# Substitutions in a nanobody against a phosphatase

The target is a phosphatase, possibly a single domain of it: MDLRPKTIFCDIDGTLVKHELPWKNVIPNKKLEILDGTIEKFSEWDAKGYYIILVTGRKESLRENTIKQLSEAGIIYDKLVMGIGGGPRVLINDNKPDGEKTAFAINIKRNIGIKGVEI

The starting nanobody (VHH), numbered sequentially along the chain: QVQLVESGGGMVQPGGSLRLSCAASGFTFSNFSMSWVRRAPGKGPEWVSTINKGGDVIYYADSVKGRFTISRDNAKNTLYLQMNSLKPEDTALYYCARGPAIFKSLLGLAHWGQGTQVTVSS

The predicted pose of the binder on its target:
Amino acid sequence: MDLRPKTIFCDIDGTLVKHELPWKNVIPNKKLEILDGTIEKFSEWDAKGYYIILVTGRKESLRENTIKQLSEAGIIYDKLVMGIGGGPRVLINDNKPDGEKTAFAINIKRNIGIKGVEI
Amino acid sequence: QVQLVESGGGMVQPGGSLRLSCAASGFTFSNFSMSWVRRAPGKGPEWVSTINKGGDVIYYADSVKGRFTISRDNAKNTLYLQMNSLKPEDTALYYCARGPAIFKSLLGLAHWGQGTQVTVSS
Repeated sequence: MDLRPKTIFCDIDGTLVKHELPWKNVIPNKKLEILDGTIEKFSEWDAKGYYIILVTGRKESLRENTIKQLSEAGIIYDKLVMGIGGGPRVLINDNKPDGEKTAFAINIKRNIGIKGVEI
Repeated sequence: QVQLVESGGGMVQPGGSLRLSCAASGFTFSNFSMSWVRRAPGKGPEWVSTINKGGDVIYYADSVKGRFTISRDNAKNTLYLQMNSLKPEDTALYYCARGPAIFKSLLGLAHWGQGTQVTVSS
């Protein structure tokens, strides 16, 4: 069993904060509405040394506003990857020699939050 | 076992500067976000600043923005807090803590040092 800290690729809108219509994401200084479990899970994952990569379809032109919103919400991360496609997100990775899986995906209902997510 | 040892505190006049250091051992320092927390006389602990693993995502409490700078040297396992333009209100015992103060609260901070005293008075 690999005991090294995990790397988490985590969506923002609809997952950590309430999903809003795209035009609302350009409103300067709009506060993010934090979803259930975001605080607790990010605290747990950071305490385990997990590497947190936020991934979002928000366009790169919104980077400064997005960083301000994340800062005001207190959401800490290691990387912020913006401007990715809106379709399914697929992780491809090789198994360990002993067959241990190394690629996982977790789907949740939009806006329910991550309280029930176990990694 | 996790050890965090703060140093660099002292007495300064208002407007002065101090640089705090926190020596970390017993864990892989570069794998963890780190925070500074302070406790003023007669008050509960107050989050001051948090820095991510790589040092490029940094948050500050409103009361210290523009005056304090958090940094880290992962090669030396050391966390720093440069404090400029110090005010009497900054008088406190300053703690180094492993973990982020998630959402600008103390939630998730499990390991703290013993603290270093900063006193700002005329």

Nothing here is measured in a lab: every structure and every outcome is a computed prediction.

Round 1. The substitution is serine in place of Lys104, a residue in the binder's CDR3 loop that forms a salt bridge with target Glu72. The binder with Ser104 is a weaker predicted hit than the starting design, which remains the current lead. Serine makes no lasting contact with the target, and binder Tyr59 loses its packing against target Gly74. The likely cost is the salt bridge, which a short, neutral side chain cannot replace.

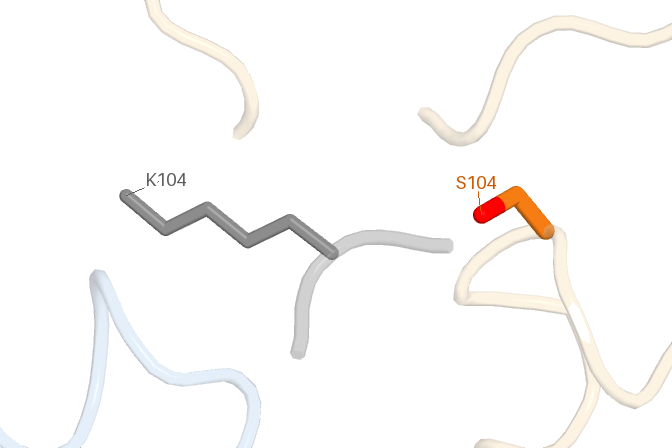
Serine in place of Lys104, with the old binder laid onto the new pose, the old side chain gray and the new one orange; target residues, blue in the close-ups, are too distant to be drawn here. Only one of the repeated predictions is pictured each time, with dashes for its possible hydrogen bonds; the text goes by what most predictions agree on, which may be fewer bonds.

Round 2. Aspartate goes in place of Ser33 in CDR1, where the serine hydrogen-bonds to target Asp46. With this substitution, predicted affinity slips, and serine stays. Asp33 rests against target Asp46 and Ile76, with its carboxylate near those of target Asp46 and Asp78. Binder Phe32 also comes away from target Ala47. Repulsion between like charges is the probable cause.

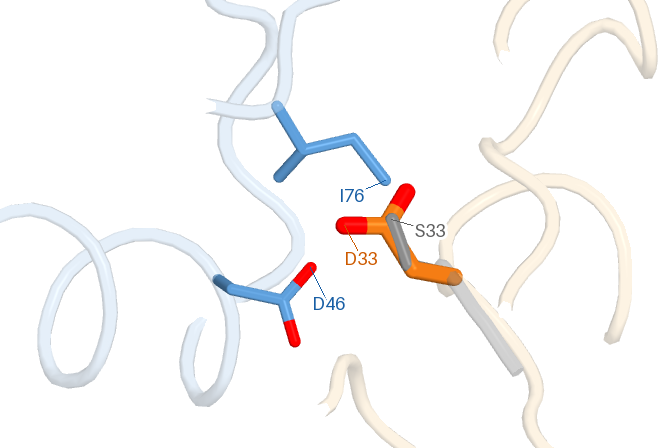
Aspartate in place of Ser33, with target Asp46 and Ile76.

Round 3. Threonine goes in place of Ser33, the same hydrogen-bond partner of target Asp46. The substitution yields a tighter predicted binder and is carried forward in the current lead. Thr33 keeps the bond to Asp46, while binder Ile102 loses contact with target Ile39. These contacts do not explain the gain, though threonine's extra methyl group may help hold the hydroxyl in position.

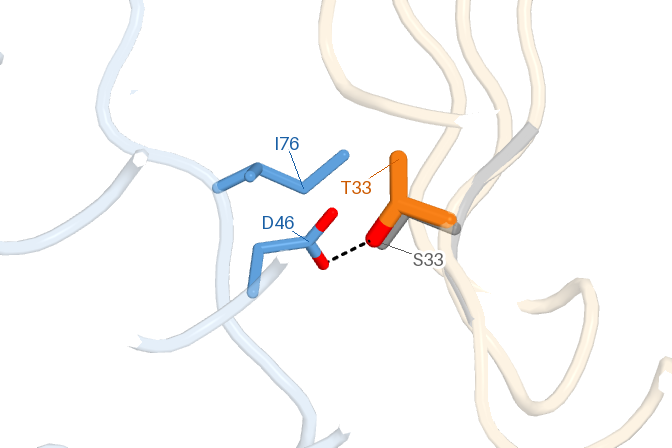
Threonine in place of Ser33, with target Asp46 and Ile76.

Round 4. The substitution is asparagine in place of Gly99, a CDR3 residue that only grazes target Asp46. Predicted binding after the change is reduced, so glycine stays. Asn99 finds no stable partner on the target. Glycine allows backbone angles and tight spacing that other residues tolerate less well, so a side chain here may disturb the loop while adding nothing to the interface.

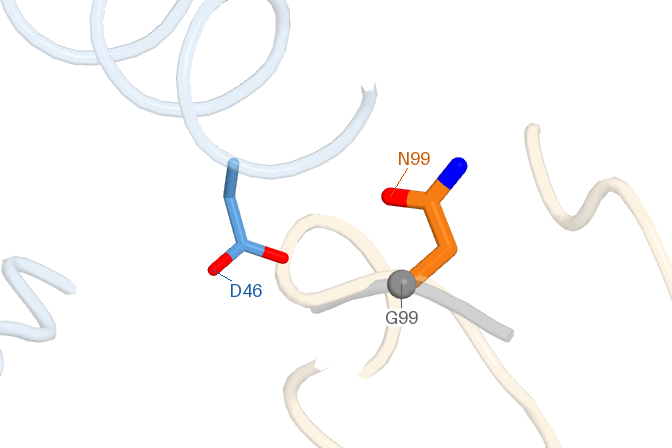
Asparagine in place of Gly99, with target Asp46.

Round 5. Glycine goes in place of Arg98, which sits at the base of CDR3 and just brushes target Ala47. When this is modeled, the complex is destabilized, and the substitution is dropped. Gly98 has no persistent target contact. So little direct contact is lost that the cause may lie within the binder, where arginine could support the loop and glycine could loosen it.

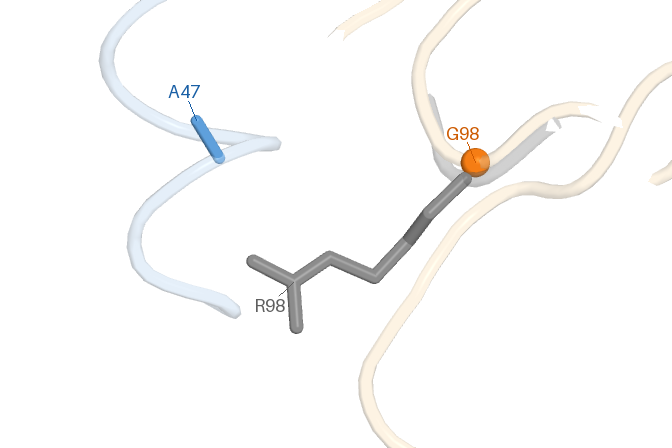
Glycine in place of Arg98, with target Ala47.

Round 6. Two substitutions come together: tyrosine in place of Asn31 in CDR1 and tyrosine in place of Asn52 in CDR2. Asn31 hydrogen-bonds to target Tyr51, while Asn52 lies against target Ile76 and hydrogen-bonds to the backbone of target Tyr77. The binder with both is a far weaker predicted hit than the current lead, and neither is kept. It cannot be placed reliably on the target, so its contacts are unknown. A bulky ring may not fit where Asn52 meets the target backbone, but the two effects cannot be separated.

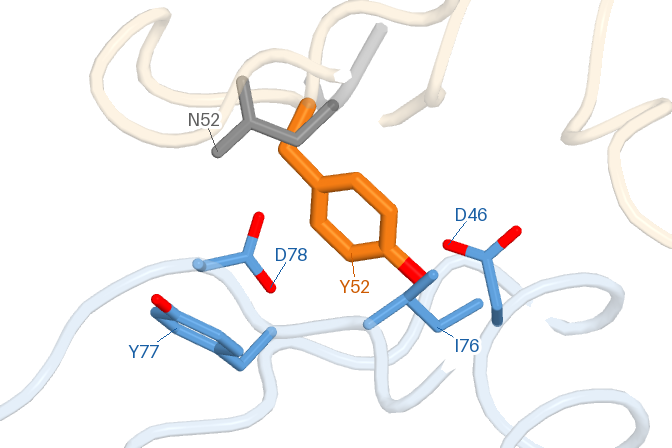
Tyrosine in place of Asn52, with target Asp46, Ile76, Tyr77 and Asp78.

Round 7. Arginine goes in place of Thr33 in CDR1, and isoleucine in place of Val57 in CDR2. Thr33 hydrogen-bonds to target Asp46, and Val57 leans on target Tyr77. Where both substitutions are made, predicted affinity falls sharply, and the current lead stands. No dependable binding geometry emerges. Arginine's charge would suit the nearby target aspartates, so its length is a plausible problem, although the isoleucine may also contribute.

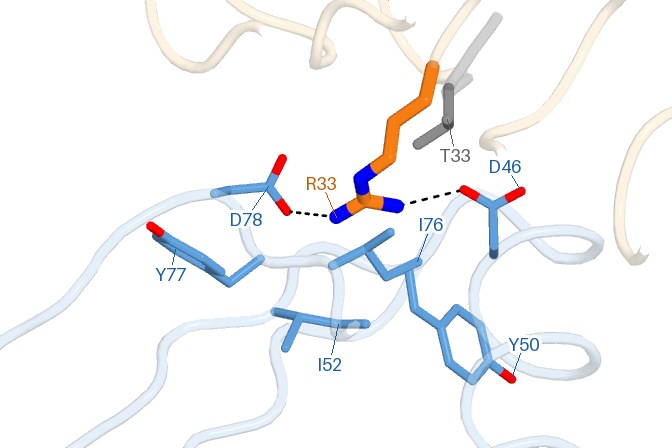
Arginine in place of Thr33, with target residues including Asp46, Ile76 and Asp78.

Round 8. The substitution is valine in place of Asn52, the CDR2 residue that touches target Ile76 and bonds to the backbone of target Tyr77. It yields a much looser predicted binder and is discarded. The binder's position on the target becomes uncertain. Valine is close to asparagine in size, but it is branched and its side chain cannot hydrogen-bond. A need for a compact polar group here would fit both this result and round 6.

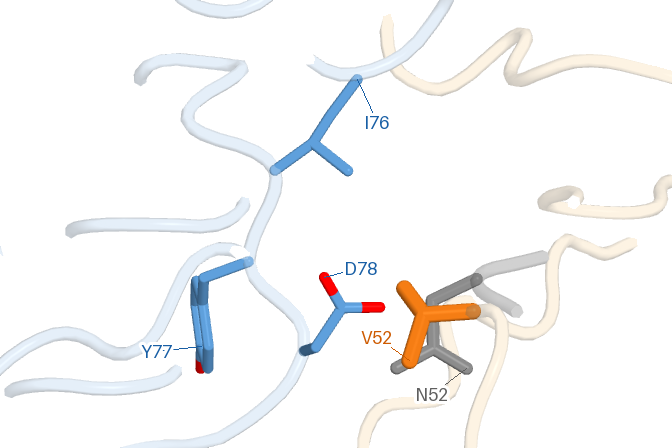
Valine in place of Asn52, with target Ile76, Tyr77 and Asp78.

Round 9. Glutamine goes in place of Ile102, a CDR3 residue that sits against target Gly74 in the current lead. Binding after this substitution is predicted to be reduced, and isoleucine stays. Gln102 contacts target Phe42 and Ile76 and hydrogen-bonds to target Asp46 and the Ile76 backbone, while binder Phe103 loses contact with target Gly74. The added contacts do not account for the decline. One possibility is that stripping water from the amide costs more than its new bonds return.

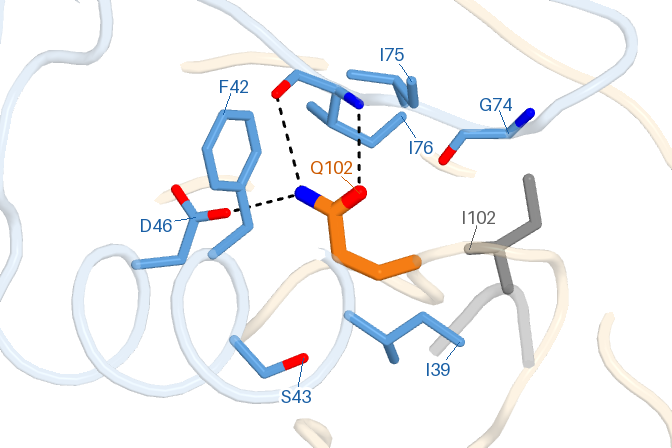
Glutamine in place of Ile102, with the old binder laid onto the new pose and target residues including Phe42, Asp46, Gly74 and Ile76.

Round 10. The substitution is methionine in place of Thr33, the CDR1 hydrogen-bond partner of target Asp46. The modeled complex is strongly destabilized, so threonine stays. The predicted arrangement is too uncertain to give contacts. Methionine removes the hydroxyl and adds length. Taken with the serine, aspartate and arginine variants, this suggests a tight site that suits a small, neutral hydrogen-bond donor.

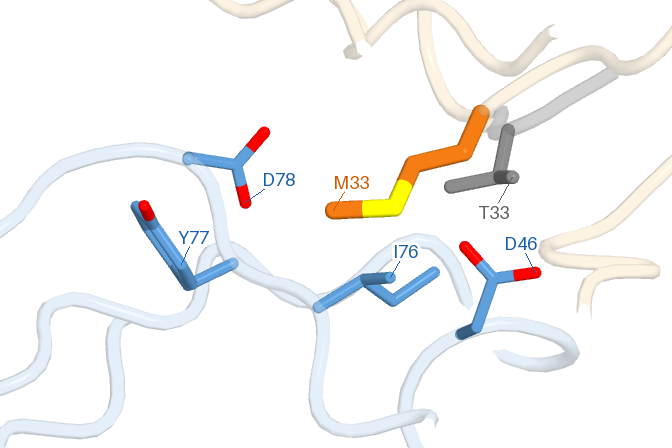
Methionine in place of Thr33, with target Asp46, Ile76, Tyr77 and Asp78.

Round 11. Glutamate goes in place of Phe32 in CDR1, and arginine in place of Pro100 in CDR3. Phe32 covers target Ala47 and Gly49, and Pro100 rests on target Asp46. The binder with this pair is a far weaker predicted hit than the current lead and is set aside. It has no well-defined placement on the target. Glutamate may bring unwelcome negative charge near Asp46, and arginine may crowd the site or relax a loop that proline stiffens. Either or both could be responsible.

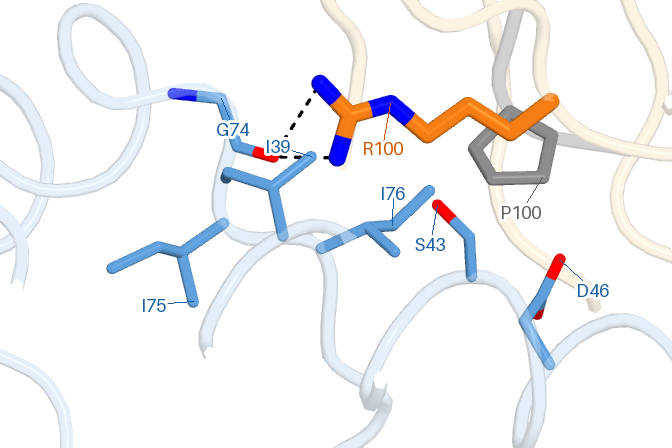
Arginine in place of Pro100, with target residues including Ser43, Asp46 and Ile76.

Round 12. The substitution is tyrosine in place of Ile51, a CDR2 residue in only marginal contact with target Ile76. Where it is made, predicted affinity drops steeply, and isoleucine is retained. No trustworthy pose results, and so slight a contact does not explain the loss. This position usually points into a nanobody's core, so a large ring could displace the adjacent binder residues Asn52 and Lys53.

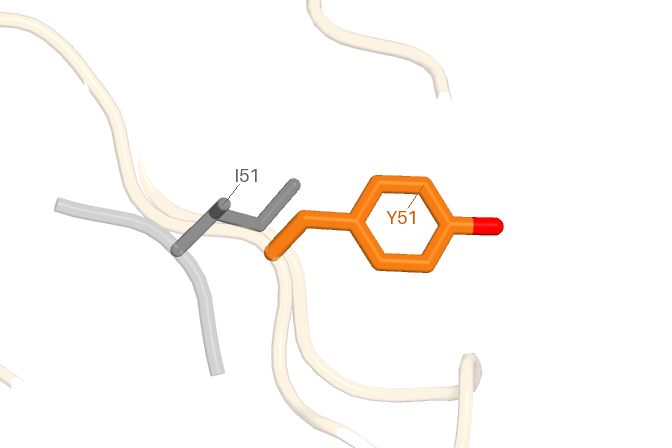
Tyrosine in place of Ile51, with no target residue near enough to be drawn.

Round 13. Arginine goes in place of Asn31 and histidine in place of Phe32, both in CDR1. Asn31 hydrogen-bonds to target Tyr51, and Phe32 lies over target Ala47 and Gly49. The pair yields a tighter predicted binder, which becomes the current lead. Arg31 packs against target Pro5, while His32 keeps the Ala47 contact and adds a hydrogen bond to the backbone of target Asp46. Binder Thr33 now also reaches target Ile76, and binder Pro100 reaches target Ser43. A ring that both packs and hydrogen-bonds may seat the loop better, but this round cannot credit either substitution alone.

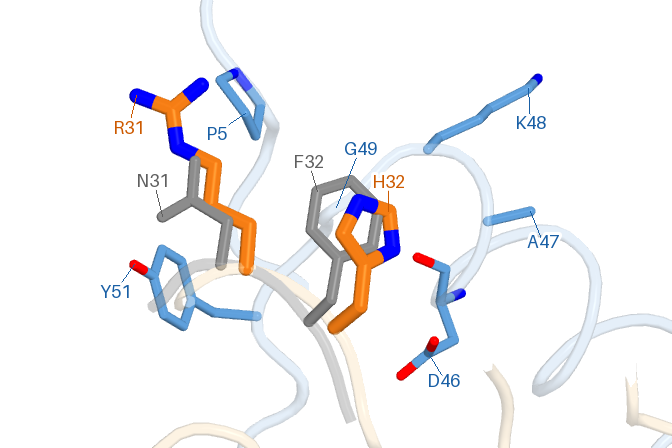
Arginine in place of Asn31 and histidine in place of Phe32, with target residues including Pro5, Asp46, Ala47 and Tyr51.

Round 14. Asparagine goes in place of Arg31 and serine in place of Thr33, restoring two starting residues in CDR1. Arg31 touches target Pro5, while Thr33 touches target Ile76 and bonds to target Asp46 through both backbone and side chain. Predicted binding after these substitutions is reduced, so Arg31 and Thr33 stay. Asn31 only skims the target, and Ser33 keeps both bonds but loses Ile76. Binder Thr50 also loses Ile76, binder Pro100 trades target Ser43 for Ile76, and binder Phe103 gains target Ile39. Losing threonine's methyl group is a plausible cost, consistent with round 3, but the share due to position 31 is unresolved.

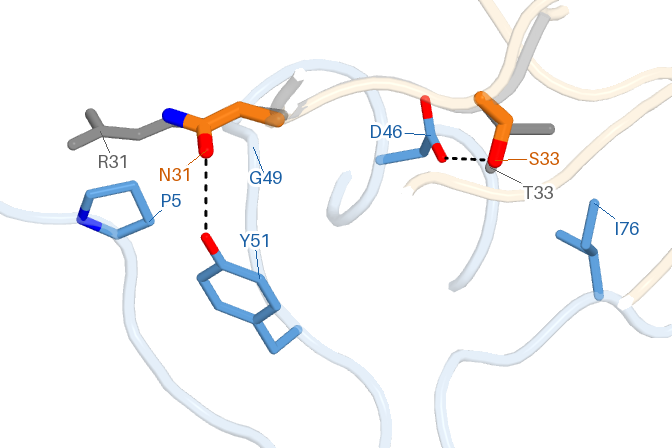
Asparagine in place of Arg31 and serine in place of Thr33, with target Pro5, Asp46, Gly49, Tyr51 and Ile76.

Round 15. The substitution is arginine in place of Phe103, a CDR3 residue lying against target Glu72 and Ala73. When it is modeled, the complex is stabilized, and Arg103 joins the current lead. The arginine packs against target Ile39 and shows no salt bridge, so the contacts offer no clear explanation. Its long aliphatic stem may cover the isoleucine while its charged tip stays in water.

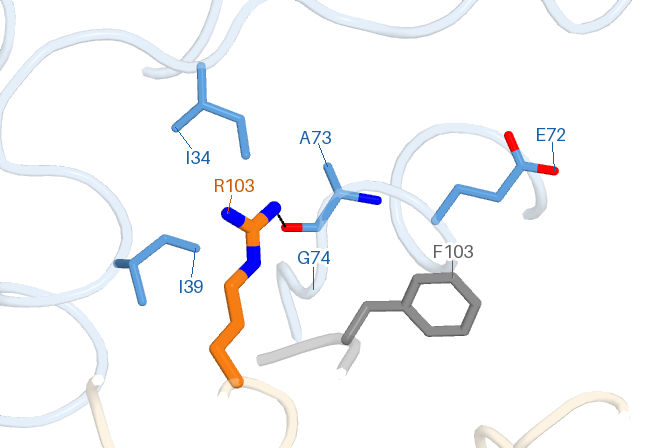
Arginine in place of Phe103, with the old binder laid onto the new pose and target residues including Ile39, Glu72 and Ala73.

Round 16. Phenylalanine goes in place of His32, the CDR1 residue that bonds to the backbone of target Asp46 and touches target Ala47. The binder with Phe32 is a far weaker predicted hit than the current lead, and histidine stays. Phe32 contacts target Gly49 instead, and binder Thr33 and Val57 both lose their packing against target Ile76. This isolates one substitution from round 13 and shows that histidine matters in this background, probably because its ring nitrogen makes a hydrogen bond that phenylalanine cannot.

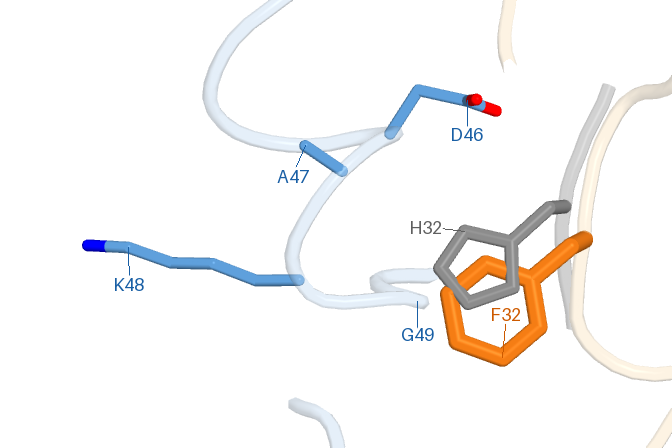
Phenylalanine in place of His32, with target Asp46, Ala47, Lys48 and Gly49.

Round 17. The substitution is leucine in place of Lys53 in CDR2. The lysine forms salt bridges with target Asp46 and Asp78, hydrogen-bonds to the backbone of target Tyr50, and lies along target Tyr51 and Asp78. With leucine there, predicted affinity falls a long way, and lysine is kept. The binder no longer settles into a reliable position. Leucine can supply neither the charge nor the hydrogen bond, which likely leaves the two target carboxylates without a countercharge.

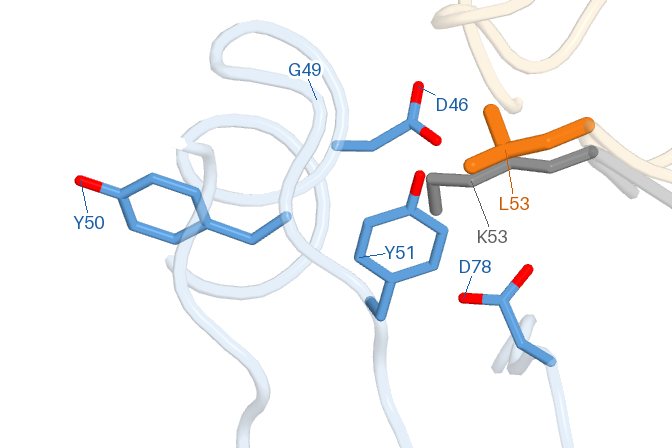
Leucine in place of Lys53, with target Asp46, Gly49, Tyr50, Tyr51 and Asp78.

The best design overall is the lead from round 15, which is predicted to bind far better than the starting nanobody. It carries arginine in place of Asn31, histidine in place of Phe32, threonine in place of Ser33 and arginine in place of Phe103.

Its sequence: QVQLVESGGGMVQPGGSLRLSCAASGFTFSRHTMSWVRRAPGKGPEWVSTINKGGDVIYYADSVKGRFTISRDNAKNTLYLQMNSLKPEDTALYYCARGPAIRKSLLGLAHWGQGTQVTVSS

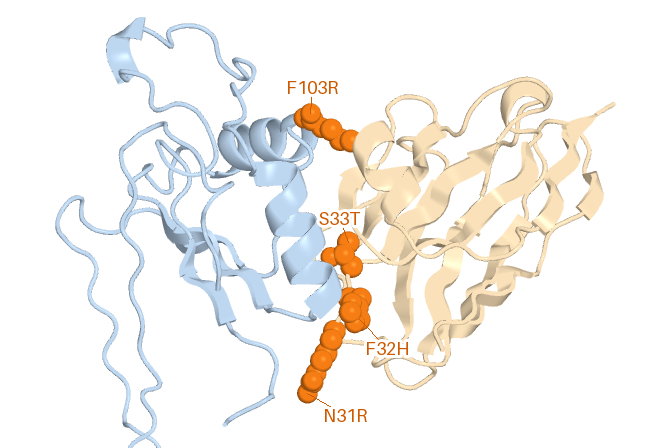
The whole final complex, with the target pale blue, the binder pale orange and the side chains that differ from the start as orange spheres.

Against this target, the predictions favor a binder that meets the acidic pair Asp46 and Asp78 with positive charge and hydrogen bonds while packing around the neighboring Ile76. On the binder, that means lysine at position 53 to bridge both aspartates and a compact amide at 52 to bond to the target backbone. It also means histidine at 32 and a small hydroxyl side chain at 33, with threonine preferred to serine. Binder Thr50, Val57 and Tyr59 complete the packing around target Ile76, Pro100 rests on target Ser43 and Asp46, and Arg31 touches target Pro5, though none of these is tested alone.

In CDR3, the predictions favor isoleucine over glutamine at 102, lysine over serine at 104, and arginine over phenylalanine at 103, where it joins binder Leu106 against target Ile39. They also favor keeping binder Ile51, Arg98 and Gly99, which hardly touch the target but may shape the loops. They disfavor negative charge beside the target's aspartates, long side chains at binder position 33, and nonpolar replacements for the polar contacts at 32, 52 and 53.